# A nanobody against the pilus assembly protein CpaE

The starting design is a nanobody that lies across the helices and a neighbouring strand of CpaE from Brachybacterium, possibly a single domain of that protein. All structures and binding changes described here come from computation, not experiment.

Target sequence: MIDIDVARRLRDAGLTWEPSDGDLFAVDTELLRDDAFMLSSMVIERGLGRHGERIFKFNGTTEWALDSIEQHEAIWIPREEQLREALGPAFRSLELREDGHHTVRFRAGPDGAQQEVSAPSAEDAYAGALLVALTAA

Starting nanobody: QVQLQESGGGLVQPGGSLRLSCAASGDTSGYSALGWYRQSPGKQRELVATIITGIGIYHVYSVKGRFTISRENAKNAWYLQMNSLKPEDTGVYYCHAFKSPDDHSWGQGTQVTVSS

Backbone model:
Amino acid sequence: MIDIDVARRLRDAGLTWEPSDGDLFAVDTELLRDDAFMLSSMVIERGLGRHGERIFKFNGTTEWALDSIEQHEAIWIPREEQLREALGPAFRSLELREDGHHTVRFRAGPDGAQQEVSAPSAEDAYAGALLVALTAA
Amino acid sequence: QVQLQESGGGLVQPGGSLRLSCAASGDTSGYSALGWYRQSPGKQRELVATIITGIGIYHVYSVKGRFTISRENAKNAWYLQMNSLKPEDTGVYYCHAFKSPDDHSWGQGTQVTVSS
Repeated sequence: MIDIDVARRLRDAGLTWEPSDGDLFAVDTELLRDDAFMLSSMVIERGLGRHGERIFKFNGTTEWALDSIEQHEAIWIPREEQLREALGPAFRSLELREDGHHTVRFRAGPDGAQQEVSAPSAEDAYAGALLVALTAA
Repeated sequence: QVQLQESGGGLVQPGGSLRLSCAASGDTSGYSALGWYRQSPGKQRELVATIITGIGIYHVYSVKGRFTISRENAKNAWYLQMNSLKPEDTGVYYCHAFKSPDDHSWGQGTQVTVSS
């Protein structure tokens, strides 16, 4: 997953979030700033049945949150595929180079010229490309 | 908002080199992008290179292999090293510091002229 500080910079640059189950987020407070959470409607645990069989236990309710946060206090941490989707029609290619770096090619800026971002991972390359696209718009 | 001052522009022959500097009036550690744009006569301003903070220093370039961007945090400065300059690189070069759509700054520009 991308660094939470990178996710915050994407939000600040104008990336919008439509929350969905399975999405990762951080809480924008100093006590929780380094922790990632997953949005979920159900808790599923491994367990043993009455006769020792392996089961998945469906706890159809989670304990209600003792504290709640407003959605604007959460920082979306997009997954790789969500970062790629956010680039949308601006995206051109992803290349794994011989040096092990990933290069994302995309169009950005007032002239729509081709740009590229290289990073050690595809995830970080997409995040960098998206940040460039948002800051150059 | 920080104030930005470019330096290092001038007249150079094709194949030559220049190093542009951008100095900021204050701390730039909270900024997401520190970059360089250029505007050639009769054209729109275009992105040349930028450093994306928080992921590491990334080069975004519209000029393949010839320009390199770098940063010196202790001086609140970043630089554009321009090599193998061509007449097409002629224009006004602007540095840009971006934190959010409502908190970003431009320098006043420095002229780069590549002519024989």

Numbering runs sequentially along each chain, not by an antibody scheme. The binder's CDR1 and CDR3 meet target R9, A13 and T135, while CDR2 covers target V6, V117, L131 and V132. Each candidate is made from, and compared with, the best design so far, called the parent sequence. Substitutions always refer to the binder.

## CDR2 and the helix face

What do T50L and I52A do together?

Result: Computed binding goes down sharply. In the parent, both residues rest on target V132, and I52 also touches L131. The candidate has no reliable pose. Added bulk at 50 or lost bulk at 52 could spoil the fit, but the pair cannot be separated.

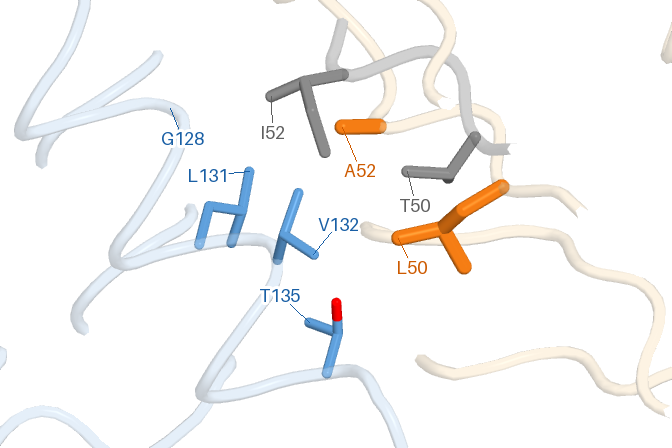
T50L and I52A near target L131 and V132, with old side chains in gray, new ones in orange and target residues in blue. The close-ups each come from a single predicted structure, whose polar contacts are dashed; the discussion ignores those that don't recur across predictions.

## The CDR3 loop

How does P101K affect CDR3?

Result: Computed binding goes up, and this becomes the parent sequence. Proline leans on target A13, whereas lysine makes a backbone-to-backbone hydrogen bond with target D12, which binder S100 now touches too. Proline has no amide hydrogen and restricts the loop, so the gain plausibly comes from the backbone.

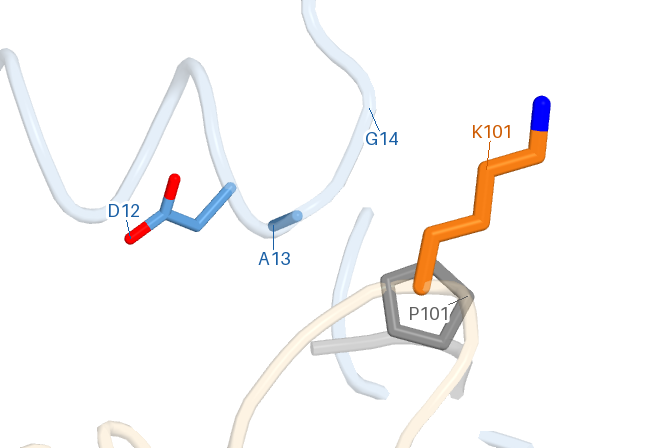
P101K beside target D12, A13 and G14.

What about K101R at the same spot?

Result: There is little change in computed binding, so lysine stays. Arginine keeps the bond to target D12, and its added contact with A13 and G14 brings no evident benefit.

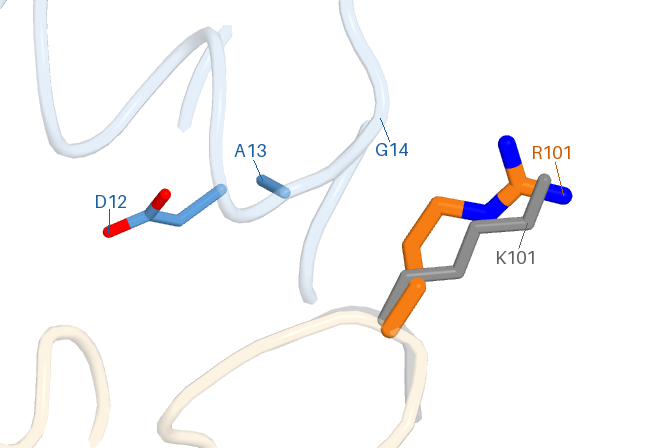
K101R beside target D12, A13 and G14.

## CDR1 and CDR2 around target R9

Does S32A in CDR1 matter?

Result: Computed binding holds level, and the parent is kept. Serine and alanine both sit against target R9, so the hydroxyl appears dispensable.

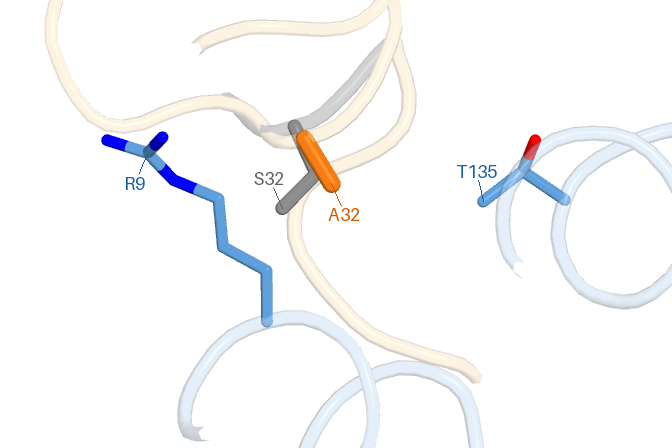
S32A with target R9 and T135.

What follows from I52V in CDR2?

Result: The candidate ties with the parent in computed binding and is set aside. Valine, one carbon smaller, still covers target L131 and V132. Other contacts shuffle: binder S32 gains a backbone hydrogen bond to target R9, while binder K64 loses its salt bridge to target E116.

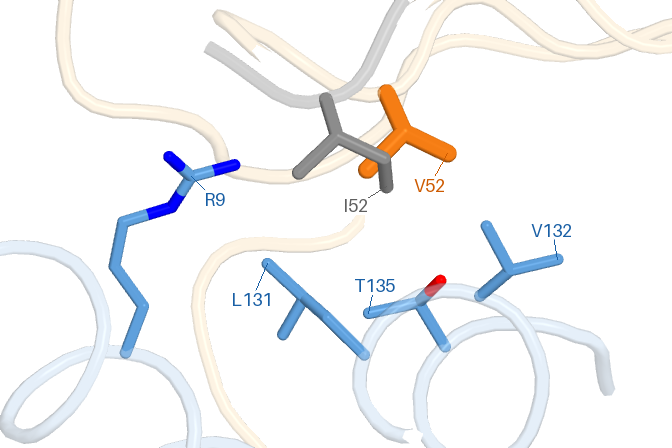
I52V near target L131 and V132.

How does T53P fare in CDR2?

Result: Computed binding barely moves, leaving the parent in place. Proline gives up threonine's side-chain hydrogen bond to target R9 but keeps the backbone one, which may be the more important link.

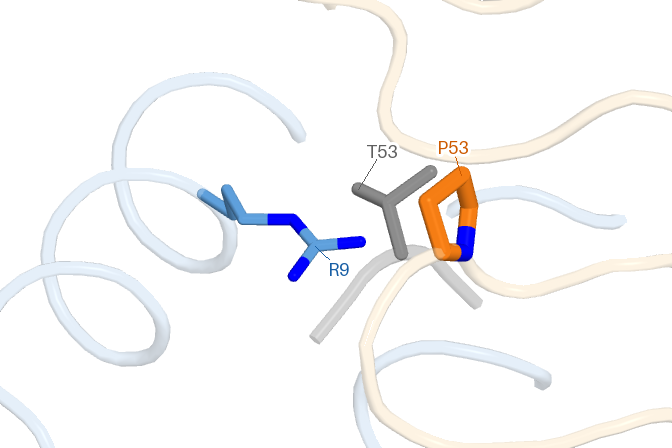
T53P beside target R9.

What happens with A33S in CDR1?

Result: Computed binding drops steeply. Alanine's methyl group nestles against target T135, and with serine no dependable pose emerges. A hydroxyl may be costly to bury here.

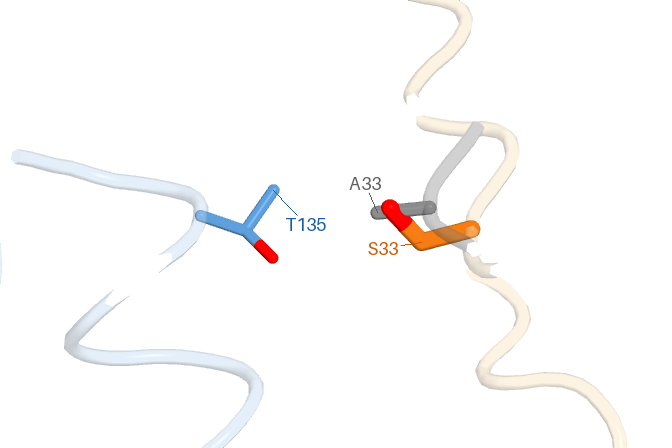
A33S beside target T135.

And S32R, one position earlier?

Result: This sends computed binding far down. Serine lies against target R9, while the arginine variant cannot be placed with confidence. Since alanine is tolerated, crowding or repulsion between the arginines is a likely cause.

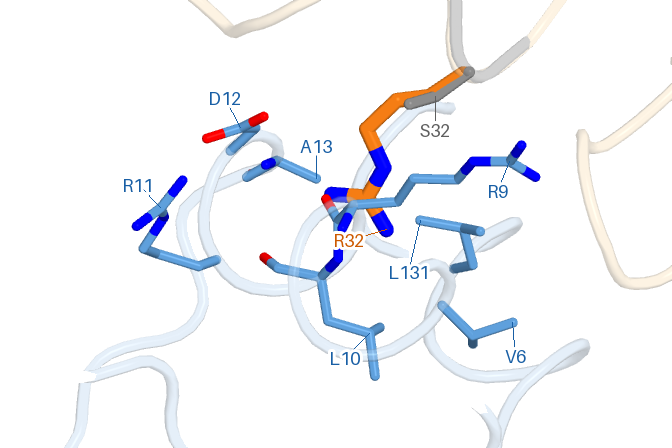
S32R, laid onto the earlier design's pose, near target R9, D12 and A13.

## CDR3 and the strand side of CDR2

What does F98Q do in CDR3?

Result: Computed binding falls a long way. Phenylalanine spans target A13 and T135, and glutamine leaves the pose uncertain. A flexible polar chain probably cannot replace that flat, nonpolar surface.

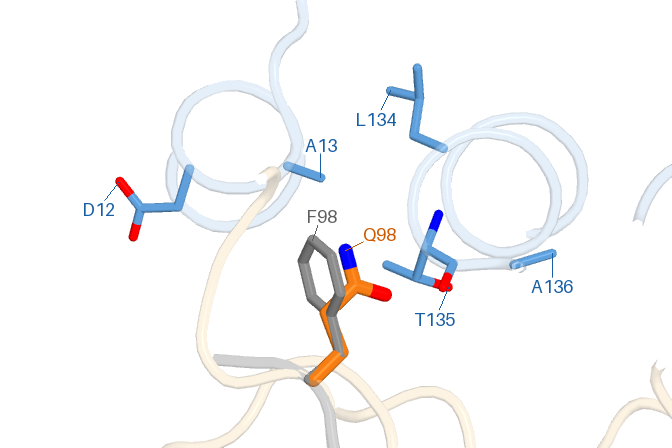
F98Q, laid onto the earlier design's pose, near target A13 and T135.

How does CDR2 respond to Y58L?

Result: A large fall in computed binding follows. Tyrosine touches target V117 and V132. Leucine keeps V117 but trades V132 for G128, which binder I55 no longer reaches. These modest shifts do not fully explain the loss.

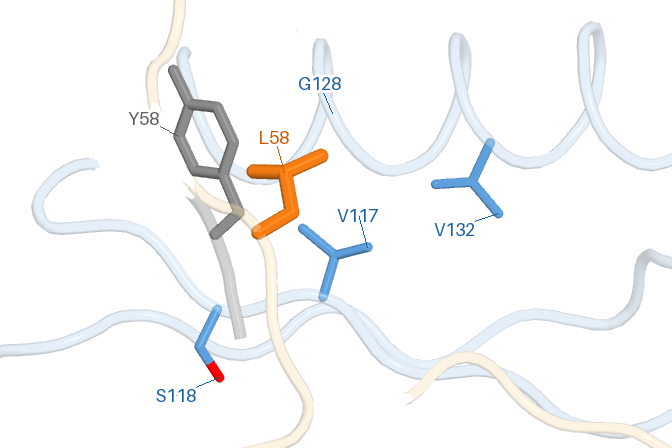
Y58L near target V117, G128 and V132, with the old binder laid onto the new pose.

What is the effect of F98Y?

Result: Computed binding goes down heavily. Phenylalanine's contact with target A13 and T135 gives way to an unreliable pose. As with glutamine, polarity seems unwelcome, although the extra length may also matter.

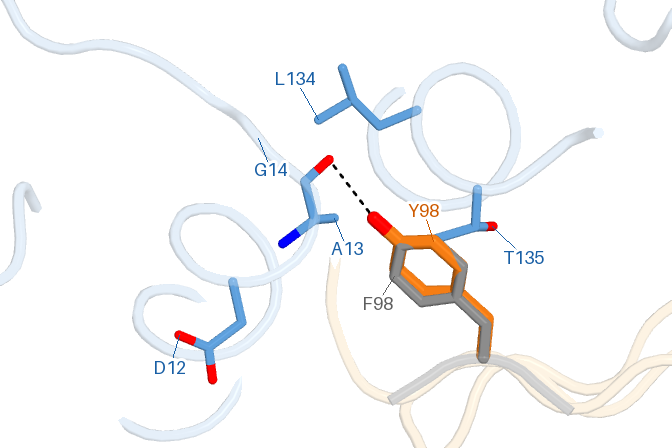
F98Y near target A13, L134 and T135.

What does Y58N bring?

Result: Computed binding rises, giving a new parent sequence. Asparagine leaves target V132, keeps V117, and hydrogen-bonds to Q115 and the backbone of E116. Binder I52 also gains contact with target V117 and G128. The short amide seems to suit the strand's polar groups, which leucine cannot hydrogen-bond to.

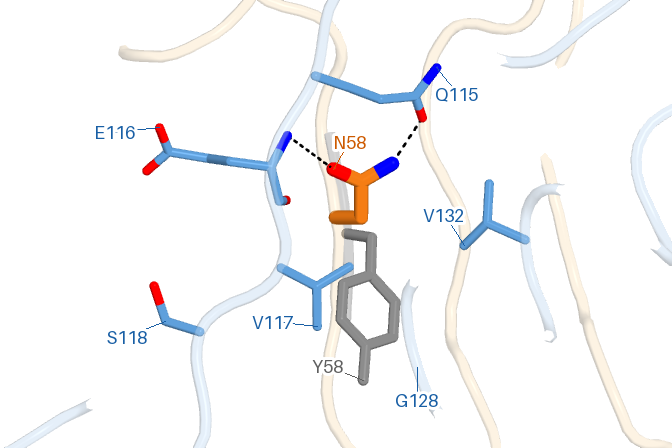
Y58N beside target Q115, E116 and V117.

Does K99A in CDR3 make a difference?

Result: Computed binding is essentially unchanged, and K99 stays. Either residue only grazes target D12, suggesting that the charge adds little. Binder N58 loses its bond to the target E116 backbone at no apparent cost.

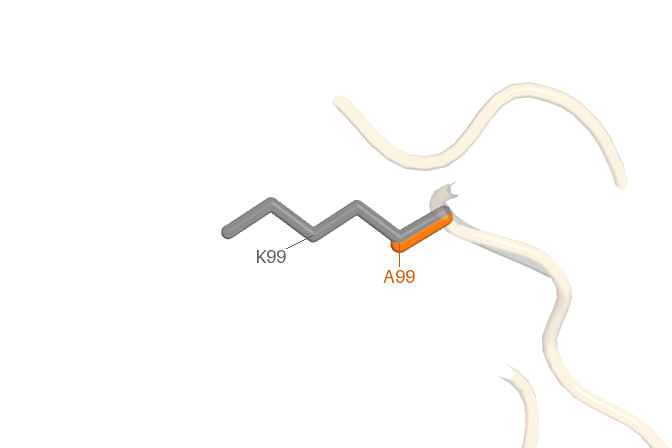
K99A, with no target residue close enough to be drawn.

## Along CDR2 and its neighbours

What comes of T53V?

Result: Computed binding stays about where it is, as does the parent. Valine matches threonine's shape and retains both the packing and the backbone bond with target R9. Again the hydroxyl looks optional.

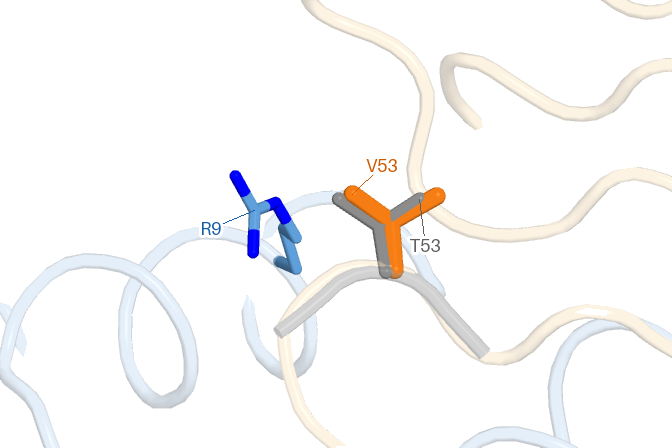
T53V beside target R9.

What about S32A combined with I57L?

Result: Computed binding goes up, and both enter the parent sequence. A32 touches target R9 just as serine does, and neither residue at 57 in CDR2 has a lasting target contact, so contacts do not explain the gain. S32A alone is neutral in an earlier parent, but I57L is never tested alone, leaving the credit unassigned.

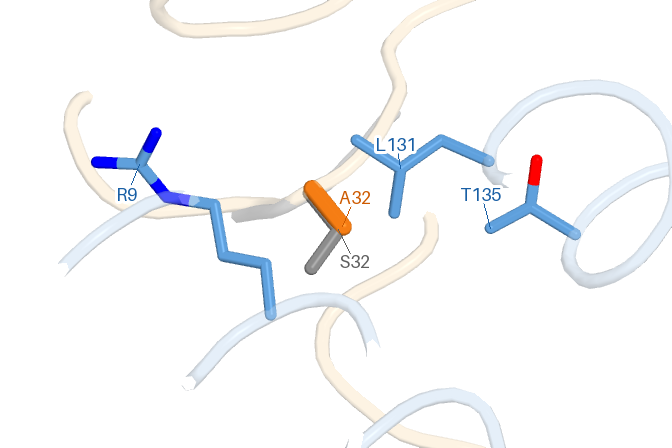
S32A, from the pair with I57L, near target R9, L131 and T135.

How do I55L in CDR2 and S100T in CDR3 fare together?

Result: Down goes computed binding, by a wide margin. L55 keeps target V6 and D124 but loses G128, as does binder I52. T100 touches target D12 as serine does. Altered branching may loosen CDR2, though either substitution could be responsible.

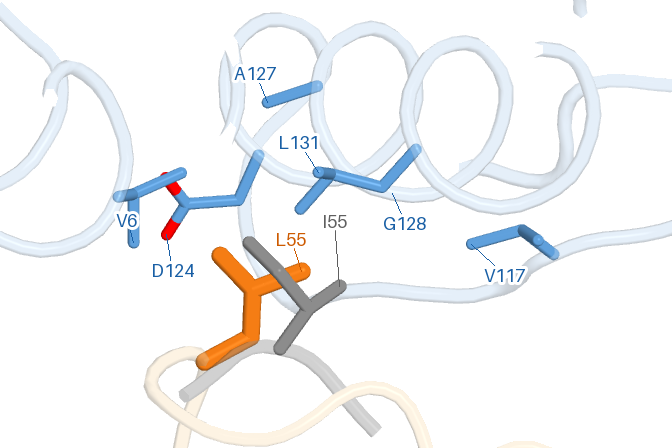
I55L, from the pair with S100T, near target V6, D124 and G128.

What does N58Q change?

Result: Computed binding declines steeply. Asparagine's hydrogen bond to target Q115 disappears, and glutamine finds no steady partner. Binder I52 also loses target G128. One extra methylene probably puts the amide out of register.

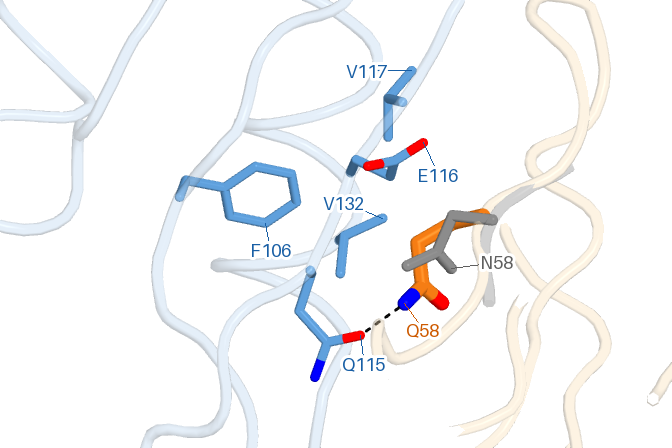
N58Q beside target Q115, E116 and V117.

What happens with T50E and T53E?

Result: Computed binding goes down. E50 only brushes target V132, where threonine packs. E53 keeps the backbone bond to target R9 but loses the packing and forms no salt bridge. New backbone bonds from binder L57 and H59 to the target strand accompany the loss of binder A33's contact with target T135. Charge beside a nonpolar patch may be costly, but neither substitution is isolated.

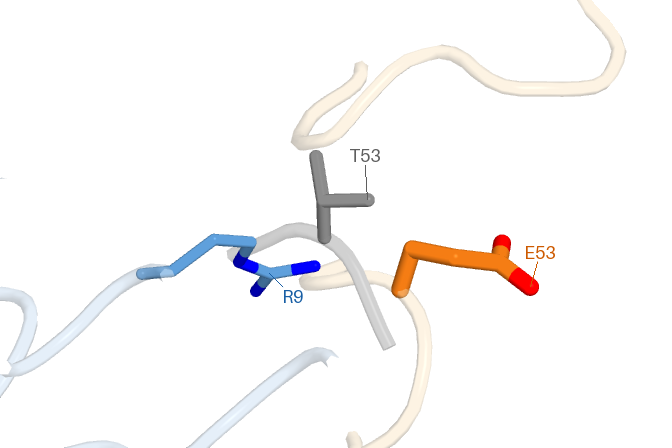
T53E, from the pair with T50E, beside target R9.

## The whole interface

The best design carries S32A, I57L, Y58N and P101K. Its computed binding is far above that of the start, and its predicted interface is confident.

Final nanobody: QVQLQESGGGLVQPGGSLRLSCAASGDTSGYAALGWYRQSPGKQRELVATIITGIGLNHVYSVKGRFTISRENAKNAWYLQMNSLKPEDTGVYYCHAFKSKDDHSWGQGTQVTVSS

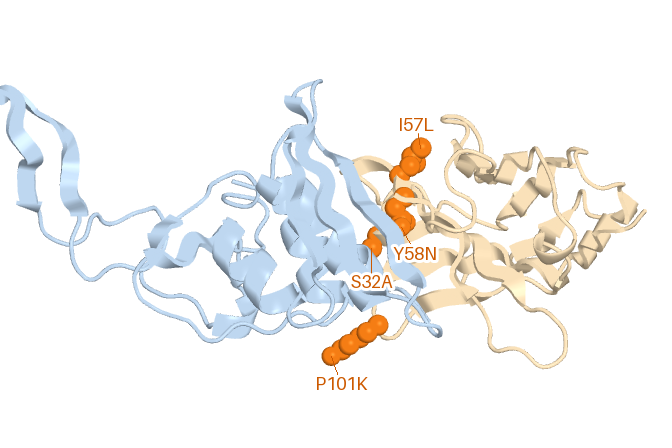
The final complex, with the target in pale blue, the binder in pale orange and side chains that differ from the start as orange spheres.

The predictions favor a snug, largely nonpolar fit over the target's helices: binder A33 on T135, F98 across A13 and T135, and isoleucine or valine at 52 over L131 and V132. Binder T50 and I55 are worth keeping, although they are changed only in pairs.

Around that core, they favor a small residue at binder 32 beside target R9, asparagine at 58 facing target Q115, and lysine or arginine at 101 with its backbone bonded to target D12. Position 53 accepts threonine, valine or proline, and 99 accepts alanine. Framework contacts, including binder Y61 with target R105 and binder K64 with target E116, extend the modelled interface but are untested.

The predictions argue against added polarity at binder 33 or 98, arginine at 32, leucine or glutamine at 58, and paired glutamates at 50 and 53.